# Designing a minibinder against an HNH endonuclease motif protein

A leucine one place from the target's C terminus is surrounded by four side chains from two helices of the starting binder. The target is an HNH endonuclease signature motif containing protein from an uncultured Cellulosilyticum species, possibly just one domain of it.

Target sequence: MDYKECYGCRKMMPKSNKGCYCPECRGSITESKKQYSVKAETEKVYKSDQWRRTKEEALKRSHYMCEVCEHMGIVKRADAVHHIIKVADGNNSTHFDLNNLVCVCDKHHRKIEGLNKNELIGYLSDLLG

Starting binder, 79 residues: QEYEYFPEDEEYREYYARYYREYRPDYRELRRSFREAKARLLRRLLNVAKSDGGSKSEESRRLSRRLERMLERDLREMQ

The predicted pose of the binder on its target:
């Protein structure tokens, strides 16, 4: 009776294994818990009073215009305030730093919303180039 | 998701409408204003590229050097 079944994958594992999950399934569960925690912390940032004030300051700085369109000589309404270092990747010193924010129209927002920090900086520098 | 999107806020729409009524572009002033805004955005991108653990990567260093050159060029052209 030296083995027991993993609750996740049903593979046999040594009874000396801690808990009911093999190392592979335990790692997957831990990763899922980390992702959920990051999402919850991100929601806290966007619901905060500090974010409300920071967002308004960023929009006023840009005169409520898309800063990418503005650099191309086009006057276009801003539709989003976007973090260069994403909330999930940053901390309170980046979440509320006006230098970490760019205001963008819907068109440019859709083009940048999946990019990480370096991809975003690269994309914007290409446009500005 | 990793950003805040708010296209239909009533206060935003009122501010935006008021801004457009008052804002009247002059092409020469508009181009000068855009160059200044571009320089400010380039400085923000440069500051972020250099500011933390991201500055350790070779990609971050290359981006920083590129942004520095772009900023220097654009500032000379505004003189």

The binder has an N-terminal loop followed by three helices. All structures and binding changes here are computed by a model, and none is measured. Each mutant is made from the best design so far, the incumbent, and compared with it. Substituted residues always belong to the binder, and the partners they touch belong to the target.

1. What happens when Glu59 to Lys joins Arg66 to Tyr? In helix 3, Glu59 rests on target Asn118, while Arg66 hydrogen-bonds to Ser125 and forms a salt bridge with Asp126. The result is a predicted loss, so the starting design stays. Lys59 only grazes Asn118, and Tyr66 hydrogen-bonds to Asp126 but cannot pair with its charge. Either change could be responsible.

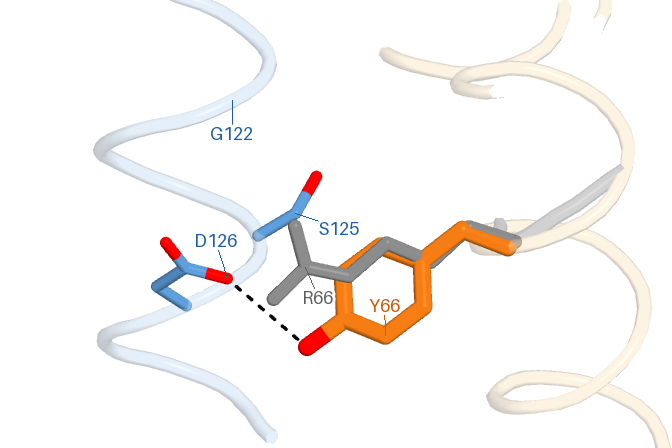
Arg66 to Tyr near Ser125 and Asp126, with the old side chain gray, the new one orange and target residues blue. In every panel, a dashed line is a polar contact in that particular model; the description keeps to bonds found in a majority of the models.

2. How does the binder fare with Arg44 to Glu and Leu63 to His? Arg44, in helix 2, pairs with target Glu67 and hydrogen-bonds to the Leu101 backbone, despite lying near the like charge of Arg61. Leu63, in helix 3, lies against Asn118 and Ile121. A large loss is predicted, with no reliable pose. Glu44 might repel Glu67, and histidine may cover Ile121 poorly.

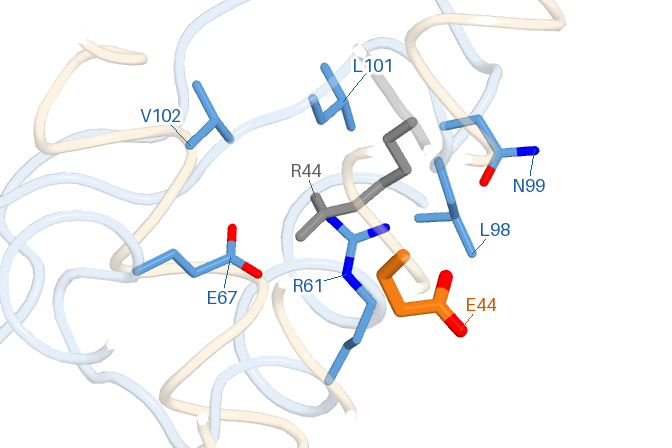
Arg44 to Glu, laid onto the earlier pose, near target Arg61, Glu67 and Leu101.

3. What follows from Tyr12 to Trp with Arg44 to Trp? Tyr12, in helix 1, touches target Tyr64 and Arg77 and hydrogen-bonds to the Ala78 backbone; Arg44 holds Glu67. This mutant shows a predicted loss. The pose shifts, Trp12 keeps only Tyr64, and Trp44 settles among His82, Ile84, Val102, Ile112 and Leu124. The new packing apparently fails to repay what the pair gives up.

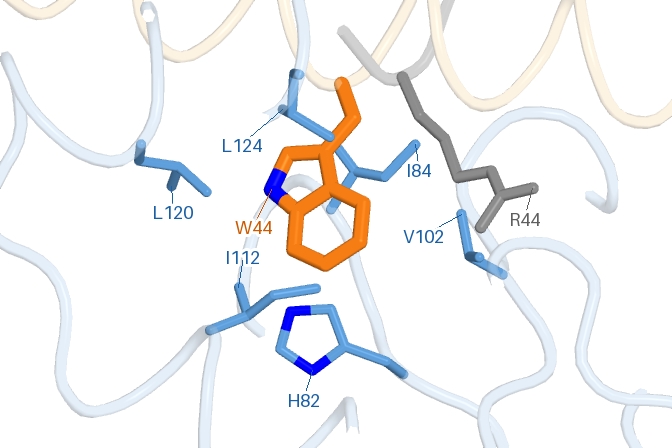
Arg44 to Trp near target His82, Ile84 and Val102, with the old binder laid onto the new pose.

4. What is the effect of Glu4 to Lys and Tyr19 to Glu? Glu4, in the N-terminal loop, bonds with target Trp51, Lys55 and the Val81 backbone. Tyr19, in helix 1, leans on His63 and Met65. Predicted binding is essentially unchanged, and the incumbent stays. The pose shifts and neither new residue holds a partner, suggesting that the old contacts are dispensable.

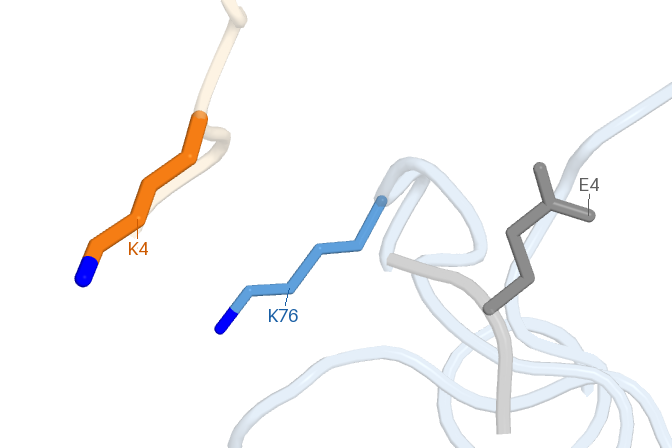
Glu4 to Lys near target Lys76, with the old binder laid onto the new pose.

5. Where do Phe6 to Tyr and Leu45 to Ile lead? Loop residue Phe6 nestles against target Lys55, Leu59, Ala80 and Val81, and Leu45, in helix 2, covers Ile121 and Leu124. They bring a predicted loss. Tyr6 gives up Lys55 and Val81, and the loop loses backbone bonds, while Ile45 keeps both partners. The added hydroxyl or isoleucine's branching may fit poorly.

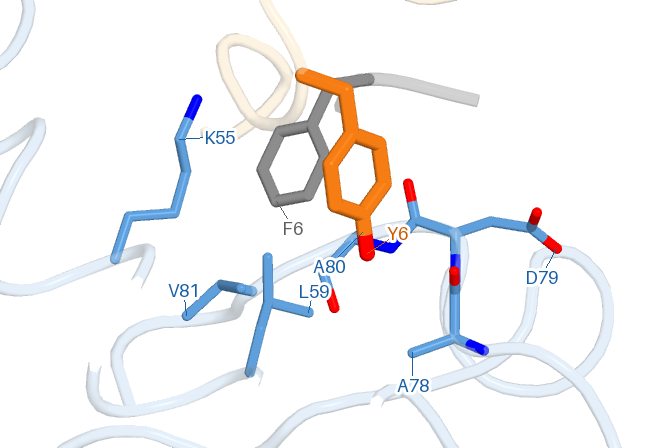
Phe6 to Tyr near target Lys55, Leu59 and Ala80.

6. What if Glu4 to Lys is paired with Arg73 to Tyr? Glu4 forms a salt bridge with target Lys55, and Arg73, in helix 3, hydrogen-bonds to the Gly129 backbone. The model predicts neither gain nor loss, so nothing is adopted. Lys4 finds Asp106, and Tyr73 has no lasting contact. Position 4 seems to accept either charge.

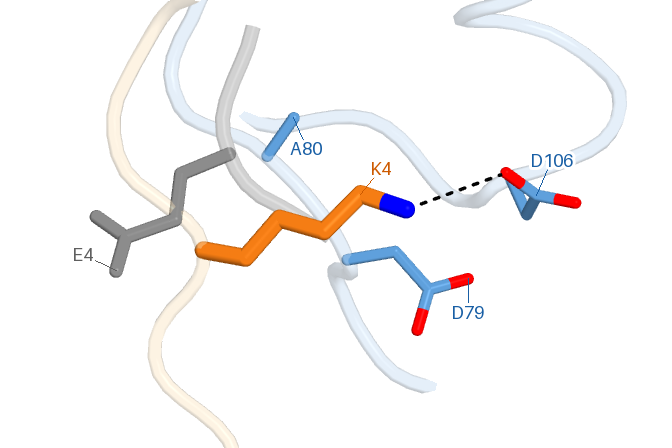
Glu4 to Lys near target Asp79 and Asp106, with the old binder laid onto the new pose.

7. How do Gln1 to Glu, Leu45 to Gln and Arg66 to Ile play out? Gln1 brushes target Thr42 and Tyr46, Leu45 covers Ile121 and Leu124, and Arg66 holds Ser125 and Asp126. The predicted loss is large, and the model cannot place the binder with confidence. A polar amide on a hydrophobic patch and a missing salt bridge are both plausible causes.

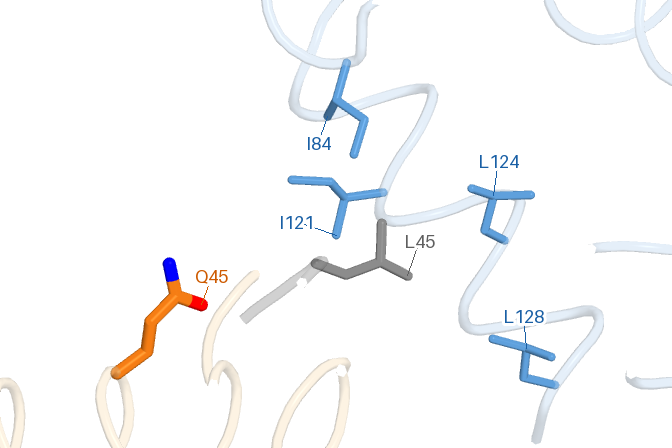
Leu45 to Gln, laid onto the earlier pose, near target Ile121 and Leu124.

8. What comes of Arg44 to Tyr with Leu63 to Asn? Arg44 pairs with target Glu67, and Leu63 touches Asn118 and Ile121. Predicted binding holds level, leaving the incumbent in place. Tyr44 lies against Ile84 and Asn99 and hydrogen-bonds to Asn100. Asn63 still touches Ile121 and bonds to the Asn118 backbone. These contacts may compensate, so neither arginine nor leucine is strictly required.

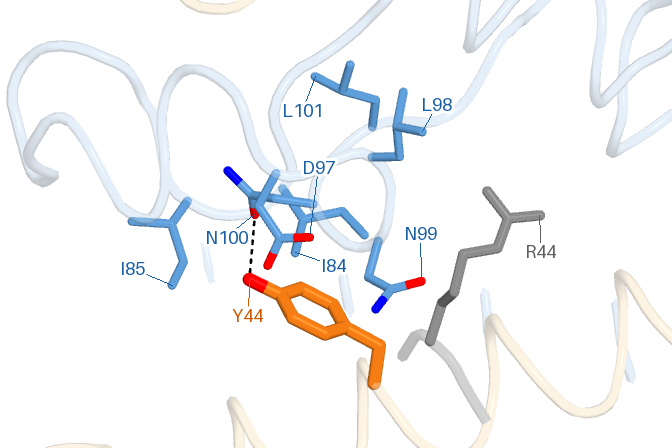
Arg44 to Tyr near target Ile84, Asn99 and Asn100.

9. What do Tyr19 to Phe, Leu45 to Phe and Leu63 to Lys do together? Tyr19 touches target His63 and Met65, while the two leucines share Ile121. They produce a large predicted loss and no trustworthy pose. Tyr19 was replaced without net cost in mutant 4, so suspicion falls on added bulk and charge around Ile121.

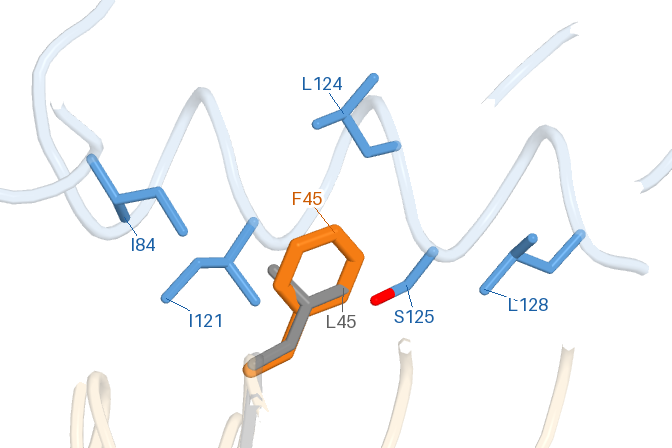
Leu45 to Phe near target Ile84, Ile121 and Leu124.

10. What about Leu41 to Ile, Leu45 to Phe and Arg73 to Ile? Leu41, in helix 2, meets target Leu128, Leu45 covers Ile121 and Leu124, and Arg73 bonds to Gly129. A loss is predicted. Ile41 keeps Leu128, Phe45 keeps its partners and adds Ile84, and Ile73 lets go. The contacts offer little explanation, although side-chain shape may matter.

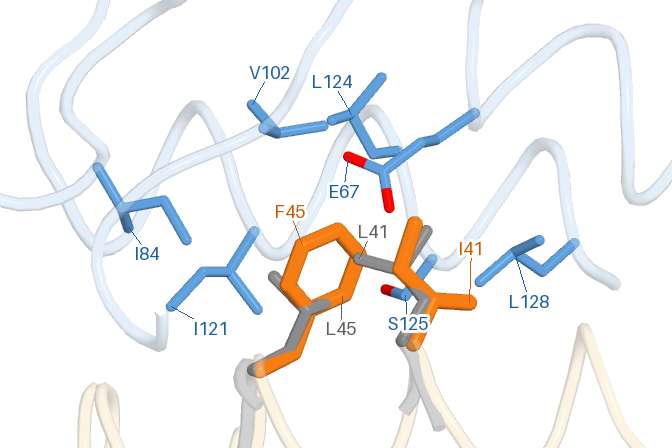
Leu45 to Phe and Leu41 to Ile near target Ile121, Leu124 and Leu128.

11. How does the model judge Tyr5 to Leu with Tyr20 to Gln? Both sit in loops, Tyr5 touching target Asp79 and hydrogen-bonding to Asp106, and Tyr20 resting on Val75. It predicts no real change, and the incumbent remains. Leu5 only skims Asp79 and His109, and Gln20 has no steady partner, so these tyrosines probably contribute little.

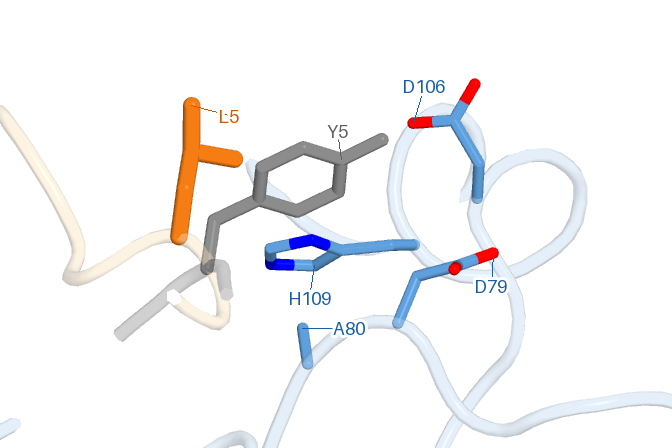
Tyr5 to Leu near target Asp79, Asp106 and His109.

12. What results from Glu4 to Arg, Glu59 to Phe and Arg66 to Gly? The old residues engage target Lys55, Asn118 and Asp126, respectively. The combination gives a predicted loss. Phe59 still meets Asn118, but Arg4 and Gly66 hold nothing. Since position 4 has tolerated a positive charge, Gly66 is a likelier cause: it removes a salt bridge, and glycine tends to destabilize helices.

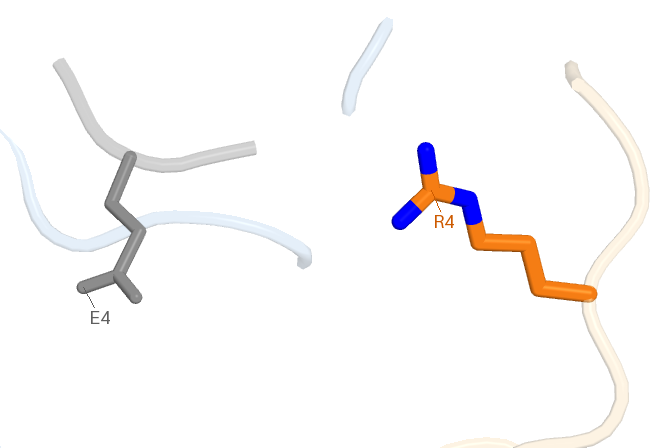
Glu4 to Arg, with the old binder laid onto the new pose and no target residue close enough to draw.

13. What happens with Ala37 to Arg and Ser55 to Ala? Ala37, in helix 2, touches target Glu70, while Ser55, in the loop before helix 3, has no steady partner. The pair yields a predicted gain and becomes the incumbent. Arg37 forms a salt bridge with Glu70, and Ala55 stays clear of the target. The new charge pair is the likely reason, though it is not tested alone.

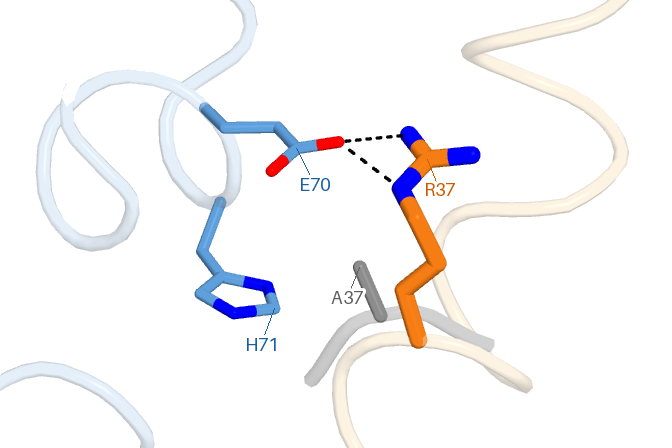
Ala37 to Arg near target Glu70 and His71.

14. How do Tyr16 to Arg and Leu30 to Tyr compare? Tyr16, in helix 1, lies on target Tyr64 and Arg77; Leu30, in helix 2, makes no lasting contact. The prediction is a draw, so neither is kept. Arg16 retains both partners but puts like charges together, while Tyr30 hydrogen-bonds to the Glu70 backbone. The effects may cancel, or both may be small.

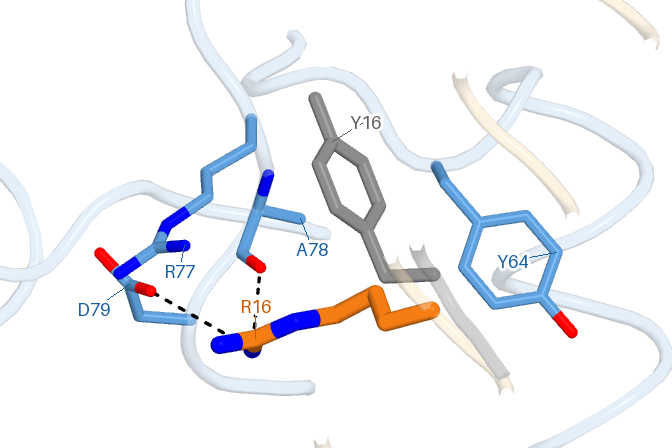
Tyr16 to Arg near target Tyr64 and Arg77.

15. What is the outcome of Ser33 to Tyr, Val48 to Ala and Gly53 to Pro? In helix 2, Val48 touches target Ile84, Ile85, Lys117 and Ile121. Ser33, in the same helix, and loop residue Gly53 lack steady partners. A gain is predicted, and all three carry forward. The pose shifts, Tyr33 hydrogen-bonds to His63, and Ala48 keeps Ile84 and Ile85 while its backbone bonds to Lys117. The smaller side chain may let the helix approach, and Pro53, still without a partner, may stiffen the loop.

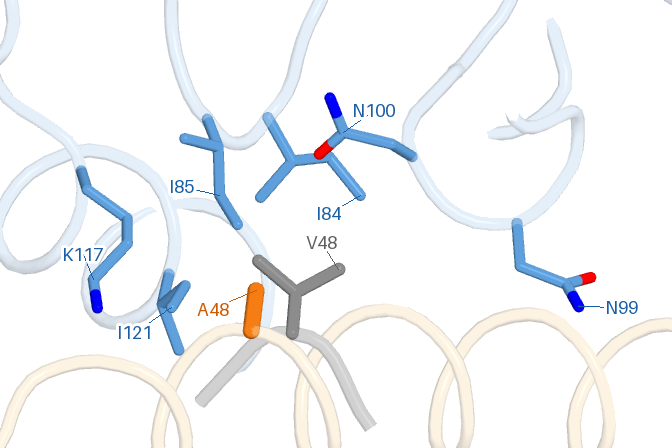
Val48 to Ala near target Ile84, Ile85 and Lys117.

16. What do Tyr20 to Gln and Ser60 to Ala bring? Tyr20 now has no steady contact, and Ser60, in helix 3, hydrogen-bonds to target Asn118. This mutant takes over as incumbent with a predicted gain. Gln20 remains free and Ala60 only grazes Asn118, but binder Ser51 and Pro53 gain backbone bonds to target Lys117, and Pro53 meets Asp89. Alanine may steady the helix and let the neighboring loop settle, though the credit cannot be separated.

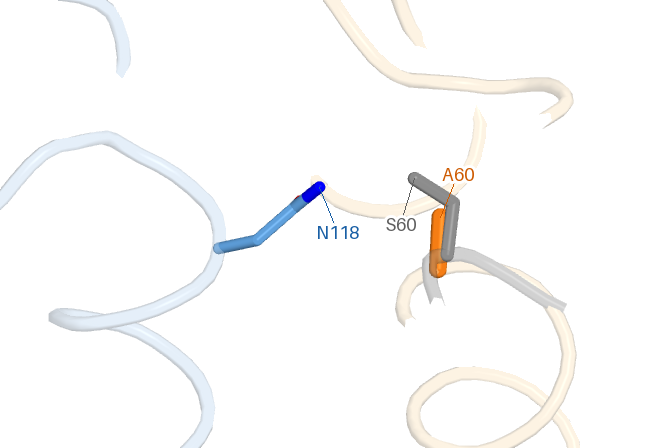
Ser60 to Ala near target Asn118.

17. Where does the binder stand after Tyr5 to Asp, Tyr19 to Val and Leu67 to Asn? Tyr5 now lacks a steady partner, Tyr19 touches target His63, and Leu67, in helix 3, brushes Ile121 and Ser125. The prediction is a loss. Asp5 and Val19 hold nothing. Asn67 meets Ile121 and bonds to the Asn118 backbone, but binder Pro53 and Gly54 lose their bonds to Lys117 and Asn118. Dislodging that loop may outweigh the new bond.

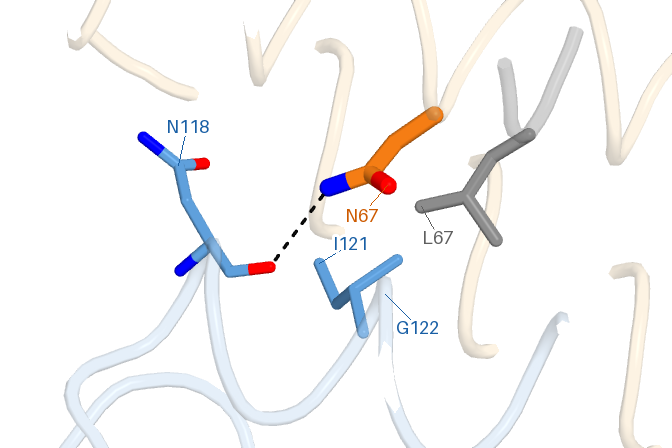
Leu67 to Asn near target Asn118 and Ile121, with the old binder laid onto the new pose.

18. What follows from Phe6 to His, Leu63 to Ala and Arg66 to Lys? Phe6 now touches target Leu59, Ala78 and Asp79, Leu63 meets Asn118 and Ile121, and Arg66 holds Ser125 and Asp126. A large predicted loss follows. Lys66 preserves the hydrogen bond and salt bridge, but His6 only grazes Arg77, Ala63 scarcely reaches Ile121, and binder Leu45 loses Ile121 too. Lost hydrophobic packing is the likelier cause.

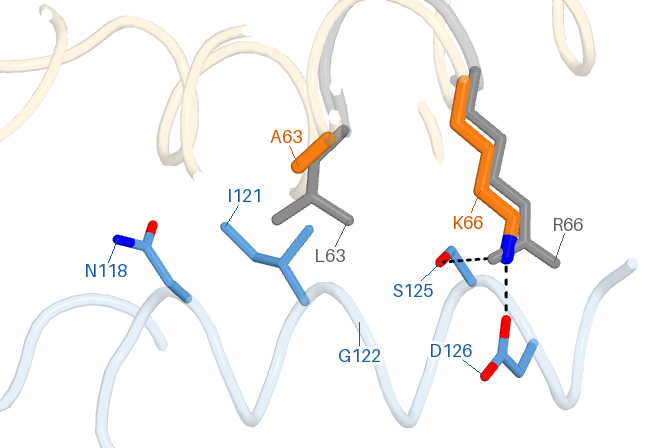
Arg66 to Lys and Leu63 to Ala near target Ile121, Ser125 and Asp126.

The best design overall is mutant 16, which shows a large predicted gain over the start and a confidently modelled interface. It carries Tyr20 to Gln, Ser33 to Tyr, Ala37 to Arg, Val48 to Ala, Gly53 to Pro, Ser55 to Ala and Ser60 to Ala.

Final sequence: QEYEYFPEDEEYREYYARYQREYRPDYRELRRYFRERKARLLRRLLNAAKSDPGAKSEEARRLSRRLERMLERDLREMQ

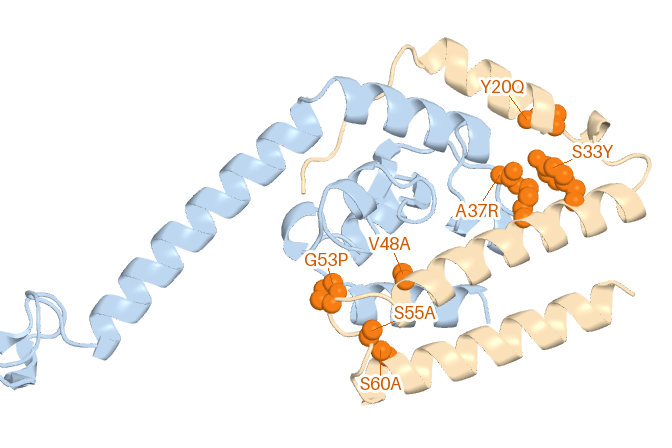
The final complex, with the target pale blue, the binder pale orange and side chains that differ from the start as orange spheres.

What does this target want from a binder? The predictions favor hydrophobic cover for Ile121, Leu124 and Leu128 on its C-terminal helix, supplied by binder Leu41, Leu42, Leu45, Leu63 and Met70. Around that patch they favor arginines at binder positions 37, 44 and 66, facing target Glu70, Glu67 and Asp126. Tyr44 with Asn63 is a tolerated alternative.

They also favor binder Phe6 against target Leu59, Tyr33 bonding to target His63, alanines at 48 and 60, and a Pro53 loop whose backbone reaches target Lys117 and Asn118. Binder positions 4, 5, 19, 20 and 73 appear more forgiving.

Every mutant that replaces Phe6, Leu45 or Arg66 shows a predicted loss, so those replacements are best avoided, as are Glu or Trp at 44 and His, Lys or Ala at 63. Because substitutions always come in groups, these preferences remain inferences about individual positions.